Client: The target is Ubiquitin-like protein 5: MIEVVCNDRLGKKVRVKCNTDDTIGDLKKLIAAQTGTRWNKIVLKKWYTIFKDHVSLGDCILFLTFVKGFIYLNEIHDGMNLELYYQ

The starting minibinder is: SPARDRRIARDVFALFLKTPAGRRIYARLARYAHAGDFRKMLRALREFQRLVPGSAAVRSVVRVFDRVVN

Predicted complex (target, then binder):
Amino acid sequence: MIEVVCNDRLGKKVRVKCNTDDTIGDLKKLIAAQTGTRWNKIVLKKWYTIFKDHVSLGDCILFLTFVKGFIYLNEIHDGMNLELYYQ
Amino acid sequence: SPARDRRIARDVFALFLKTPAGRRIYARLARYAHAGDFRKMLRALREFQRLVPGSAAVRSVVRVFDRVVN
Repeated sequence: MIEVVCNDRLGKKVRVKCNTDDTIGDLKKLIAAQTGTRWNKIVLKKWYTIFKDHVSLGDCILFLTFVKGFIYLNEIHDGMNLELYYQ
Repeated sequence: SPARDRRIARDVFALFLKTPAGRRIYARLARYAHAGDFRKMLRALREFQRLVPGSAAVRSVVRVFDRVVN
């Protein structure tokens, strides 16, 4: 069980508890249920990477953790933070 | 888990430091990460995988980049 924090363009945070085995598509459906939006209108991204629906959250976490090692030199950040967009 | 992912990342970073070839790949990766060029990162990581073929940590990172980028 992990918590994903999704930040929208208005500064609103959507927090979702999910499993690392869940996909980005699964996460979009949880966000949609929480926000009253349509899941297929949701785009999740970080650092200009748009995460595809079939990608697991575990893969996203390791990807982001590794990239952070080059950008933030020895910084440890809790949680998973994604950018939330509606199309 | 986030703790497991941090350990994997730290293991790969430690491997970069062990040889001059690894340190050269690290320098390239740092440039590509700052540029947001994740396809070049994947190519450099595959090059590093050939240098340390027994590392499960390197294999995990290469696989993850492949799945996210492609």

Consultant: Nothing here is measured; the structures and outcomes are all a model's predictions.

Client: The first round changes the binder's F to L at position 13, A to L at position 30, H to F at position 34 and L to E at position 45. What happens?

Consultant: Computed binding goes down sharply, so the starting design remains the baseline. Binder F13 originally rests against target F66, G69 and F70, and binder L45 against target F66. The variant cannot be placed reliably. A charge beside that aromatic ring may be costly, but no swap is isolated.

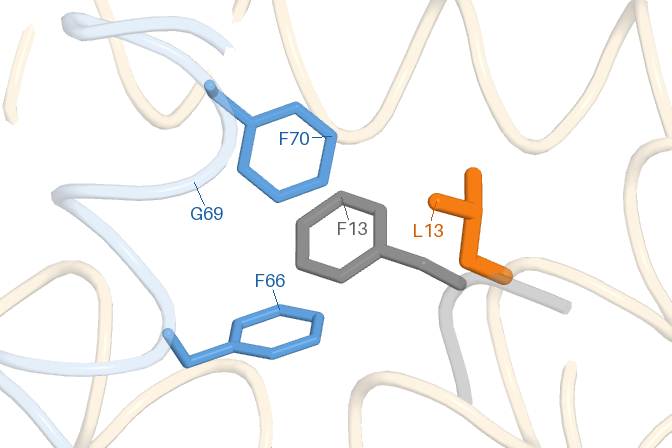
F to L at position 13, overlaid on the earlier pose, with the old side chain gray, the new one orange and target F66, G69 and F70 blue. The close-ups each come from a single predicted structure, whose polar contacts are dashed; the description keeps to bonds found in a majority of the models.

Client: What about V to A at position 64, in helix 4?

Consultant: That is predicted to stabilize the complex, and it becomes the baseline. Valine touches target D59, L62 and F63; alanine gives up F63. Binder helix 1 gains contacts with target I76 and M80, while binder R67 loses its salt bridge to target D59. The smaller side chain may let the binder settle differently.

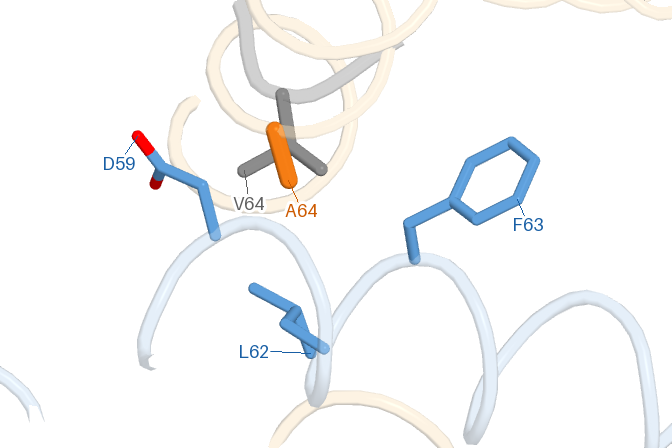
V to A at position 64, beside target D59, L62 and F63.

Client: And F to A at position 38, in helix 3?

Consultant: The variant is more likely to bind, by the model, so this swap is also kept. Phenylalanine meets target F63 and V67, whereas alanine meets W47 and F63. Binder A33 and V69 gain backbone hydrogen bonds to target W47 and K52, respectively, though the recent helix 1 contacts disappear. Removing the ring plausibly makes room for the target's loop.

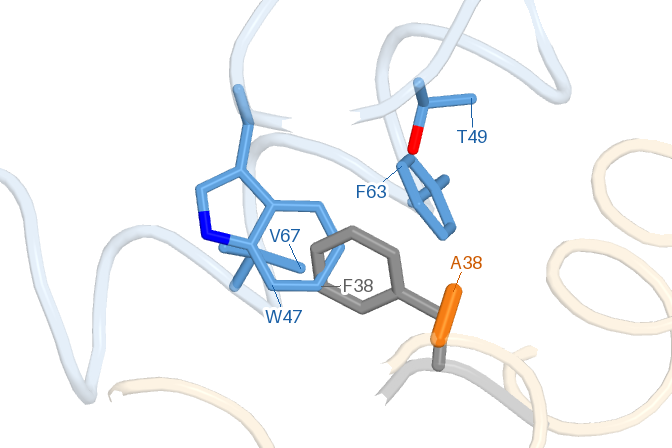
F to A at position 38, with target W47, T49, F63 and V67.

Client: This round combines R to W at position 6, L to Y at position 29, A to M at position 33 and F to M at position 65. How does it fare?

Consultant: It is predicted to destabilize the complex greatly, and the baseline stands. Binder W6 reaches target L73 and H77, but M33 trades alanine's contacts with target W47, F70 and I71 for V67. Binder Y29 shifts from target F70 to F66, and binder M65 loses target F66. The losses seem to outweigh the new reach.

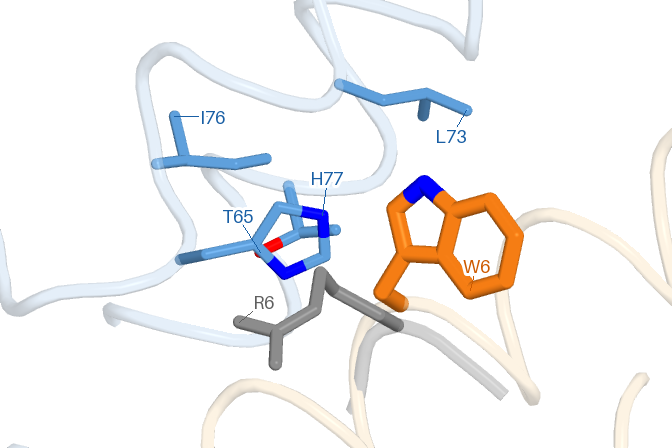
R to W at position 6, with target T65, L73, I76 and H77.

Client: What does F to R at position 13, in helix 1, do alone?

Consultant: Computed binding goes down, and the variant is set aside. Phenylalanine covers target F66, G69 and F70, while arginine only grazes G69. Binder F16 also loses target F66, and binder A33 its hydrogen bond to target W47. In this setting, arginine apparently fails to replace the ring's packing.

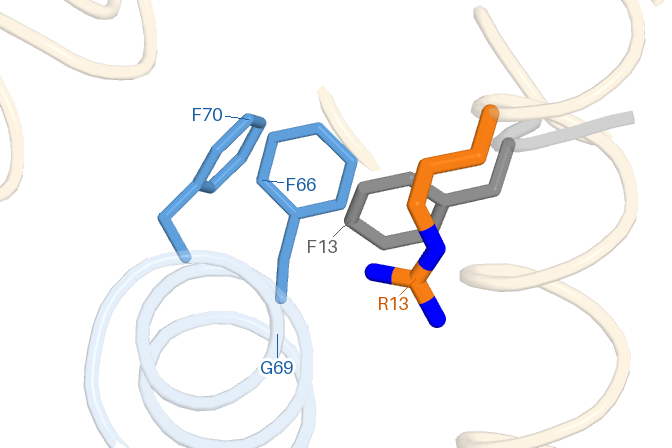
F to R at position 13, near target F66, G69 and F70.

Client: How about R to S at position 6, in the same helix?

Consultant: By the model, this is less likely to bind, so arginine stays. Either side chain only brushes target T65, and the contacts don't explain the drop.

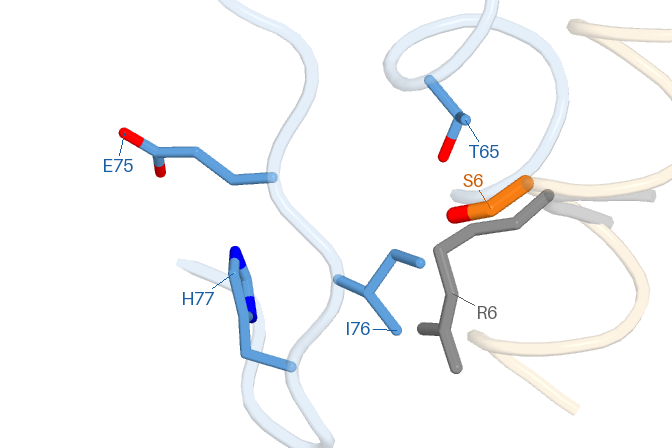
R to S at position 6, with target T65, E75, I76 and H77.

Client: Next come R to I at position 6, I to F at position 8, F to T at position 13 and A to N at position 64. What is the result?

Consultant: Computed binding falls steeply, leaving the baseline unchanged. Beforehand, binder I8 and A64 both lean on target L62, and binder F13 on the target's aromatic patch. No dependable arrangement emerges for the variant, so crowding around target L62 is only a guess.

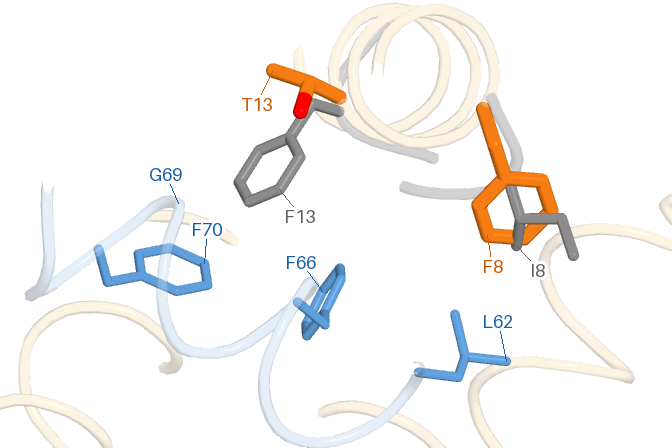
F to T at position 13 and I to F at position 8, overlaid on the earlier pose beside target L62, F66, G69 and F70.

Client: And Y to F at position 26, in helix 2?

Consultant: The swap is predicted to destabilize the complex and is dropped. Both rings lie against target F70, so the contacts offer no explanation. Since only a hydroxyl is removed, some polarity may be useful here.

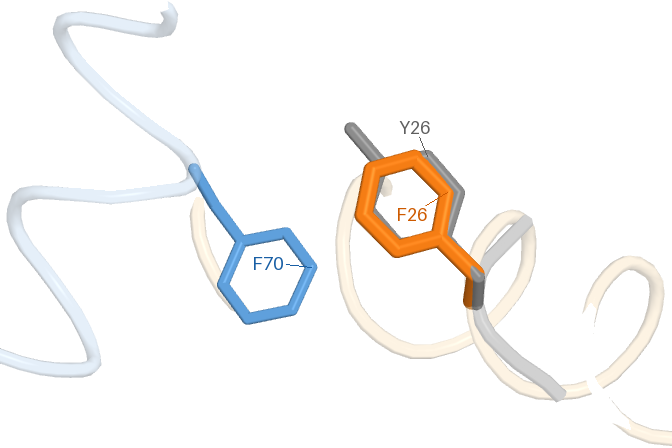
Y to F at position 26, next to target F70.

Client: What follows from A to Q at position 38?

Consultant: The design is far less likely to bind, by the model, so alanine remains. Glutamine hydrogen-bonds to target T49 and the backbone of Y48, but gives up alanine's packing on W47 and F63. Binder M41 also loses target W47 and F66. With alanine outranking both phenylalanine and glutamine, small size seems to matter more here than added hydrogen bonds.

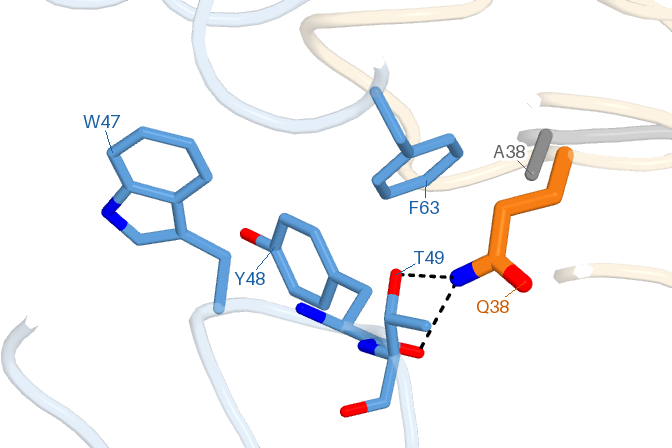
A to Q at position 38, among target W47, Y48, T49 and F63.

Client: Another round has R to Q at position 6, V to W at position 12, A to F at position 30 and M to Q at position 41. Where does it land?

Consultant: Far below the baseline in computed binding, so nothing is kept. Binder M41, in helix 3, spans target W47, F66, V67 and F70; glutamine scarcely reaches V67. Binder F30 moves from target F70 to I71, and binder D5 and I8 lose target L62. A polar amide probably suits methionine's hydrophobic site poorly, though the other swaps may share the blame.

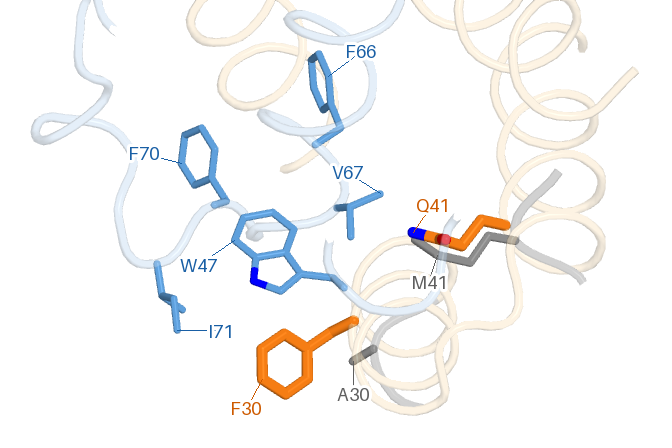
M to Q at position 41 and A to F at position 30, with target W47, F66, V67, F70 and I71.

Client: What about F to R at position 13, Y to H at position 26, A to D at position 30 and V to I at position 61?

Consultant: Together they are predicted to stabilize the complex, and all enter the baseline. Binder R13 gives up the aromatic contacts but hydrogen-bonds to the backbone of target G69. Binder H26 and D30 stay against target F70, and binder I61 adds target L62 to valine's contact with F66. Arginine alone lowered computed binding, so its surroundings appear to matter, and no single swap can take the credit.

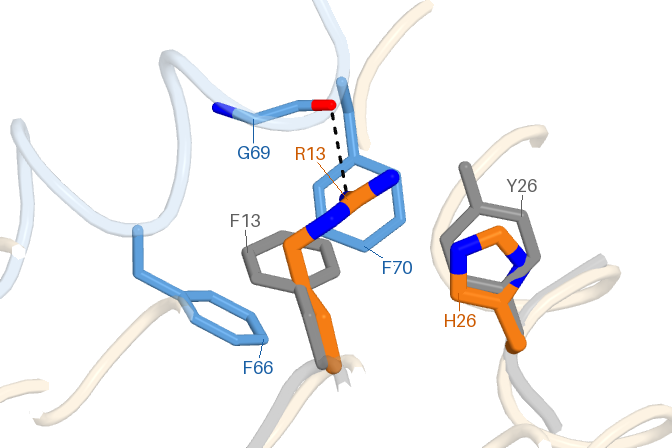
F to R at position 13 and Y to H at position 26, beside target F66, G69 and F70.

Client: Now take D to L at position 5, R to L at position 13, A to E at position 64 and V to W at position 69.

Consultant: That set is much less likely to bind, by the model, and is discarded. Its position on the target is too uncertain to read contacts from. Leucine's side chain cannot hydrogen-bond to target G69 as arginine's can, and binder E64 would put negative charge near target D59; either might contribute.

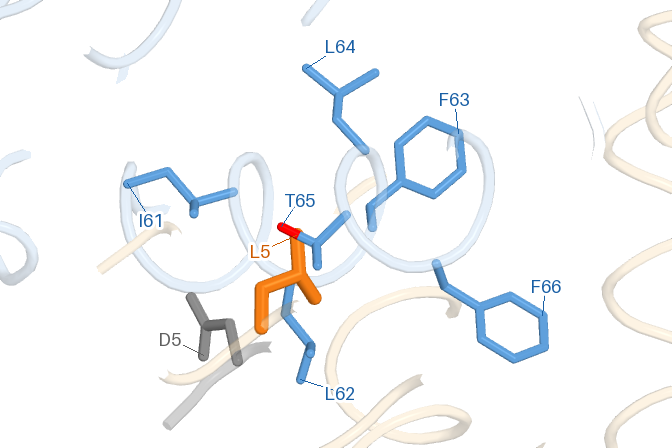
D to L at position 5, overlaid on the earlier pose near target L62, T65 and F66.

Client: How does L to F at position 29, in helix 2, compare?

Consultant: Computed binding goes down, so leucine is retained. Both residues touch target F66 and F70. Binder R13, F16 and H34 gain contacts with target F70, but binder A33 loses it, and binder M41 loses target W47 and F66. The larger ring may displace its neighbours.

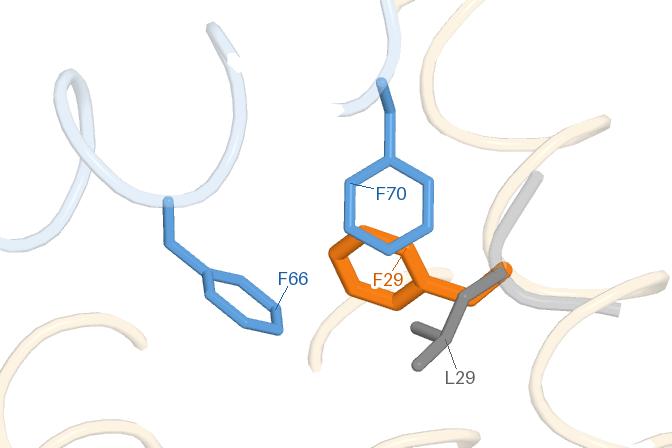
L to F at position 29, with target F66 and F70.

Client: And next door, D to Y at position 30?

Consultant: This is predicted to destabilize the complex severely, and aspartate stays. Tyrosine keeps the contact with target F70 and adds L73, while binder R6 gains a salt bridge to target D78. Binder M41, however, loses target W47. Bulk here may shift the interface, though the contacts hardly explain so large a drop.

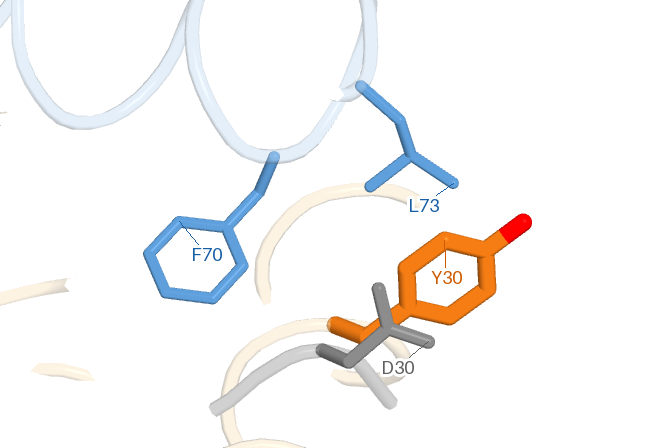
D to Y at position 30, near target F70 and L73.

Client: What about A to I at position 33, a turn further along?

Consultant: Computed binding goes down a long way, and the baseline holds. Isoleucine adds target I71 to alanine's contact with F70, yet binder F16 and M41 both lose target F66, and M41 also loses target W47. The branched side chain probably props the surfaces apart.

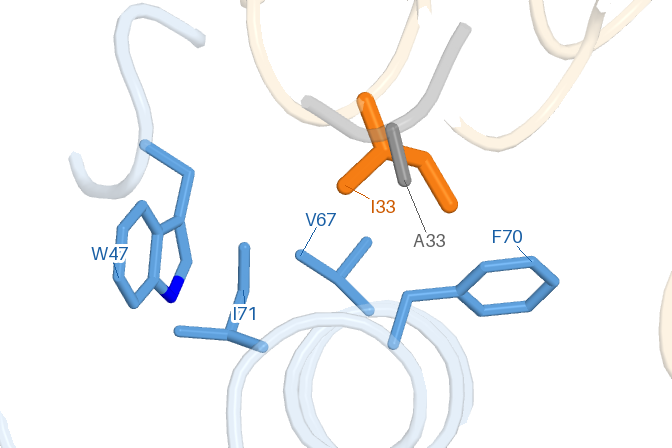
A to I at position 33, with target W47, V67, F70 and I71.

Client: What does I to L at position 61, in the binder's helix 4, do?

Consultant: Computed binding is essentially unchanged, so the baseline keeps isoleucine. Both side chains sit against target L62 and F66, although binder V12 loses target F66 in the variant. The site seems to accept either hydrophobic shape.

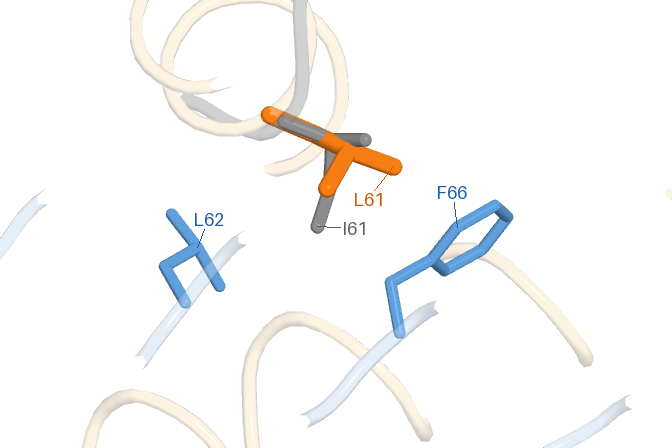
I to L at position 61, beside target L62 and F66.

Client: And L to A at position 45, in helix 3?

Consultant: By the model, the result is far less likely to bind, so leucine stays. It reaches target F66, whereas alanine makes no lasting contact with the target. Binder M41 also slips off target W47 and F70. Leucine's nonpolar bulk likely both fills this space and supports the methionine.

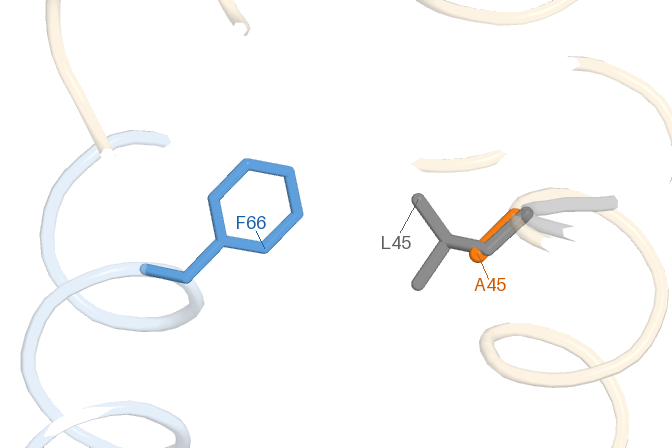
L to A at position 45, with target F66.

Client: How does N to R at position 70, the binder's C-terminal residue, fare?

Consultant: It is predicted to destabilize the complex and is not kept. The backbone hydrogen bond to target K52 survives, and binder R67 gains a salt bridge to target D59. But binder R39 now lies close to target K52, so repulsion between positive charges is a possible cause.

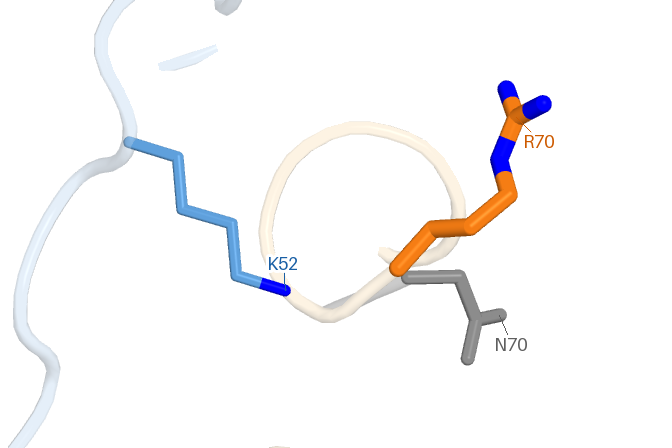
N to R at position 70, beside target K52.

Client: Which design ranks best overall?

Consultant: The one with R13, H26, D30, A38, I61 and A64, whose computed binding is far above the starting design's. Its sequence is: SPARDRRIARDVRALFLKTPAGRRIHARLDRYAHAGDARKMLRALREFQRLVPGSAAVRSIVRAFDRVVN

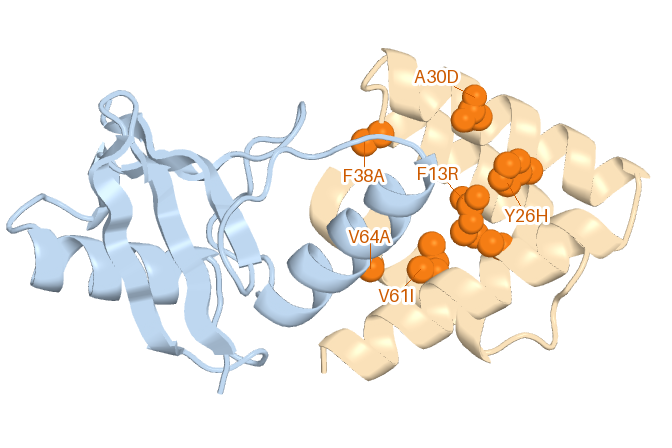
The whole final complex, with the target pale blue, the binder pale orange and side chains that differ from the start as orange spheres.

Client: So what does this target want from a binder?

Consultant: The predictions favor a close hydrophobic fit over target L62, F63, F66 and F70. Binder V12, F16, L29, M41, L45 and F65 surround target F66, with M41 also reaching target W47, and isoleucine or leucine serves at binder position 61. Small side chains are favored at binder positions 33, 38 and 64.

Polar contacts complete the modelled interface: the backbones of binder V69 and N70 bond to target K52, and binder R63 pairs with target D59. Binder R13, H26 and D30 lie by target G69 and F70, though their gain is seen only as a group with binder I61.

The predictions argue against bulky additions at binder positions 29, 30 and 33, shrinking L45, and bringing positive charge near target K52. Above all, they favor preserving the packing around binder M41 over collecting extra contacts elsewhere.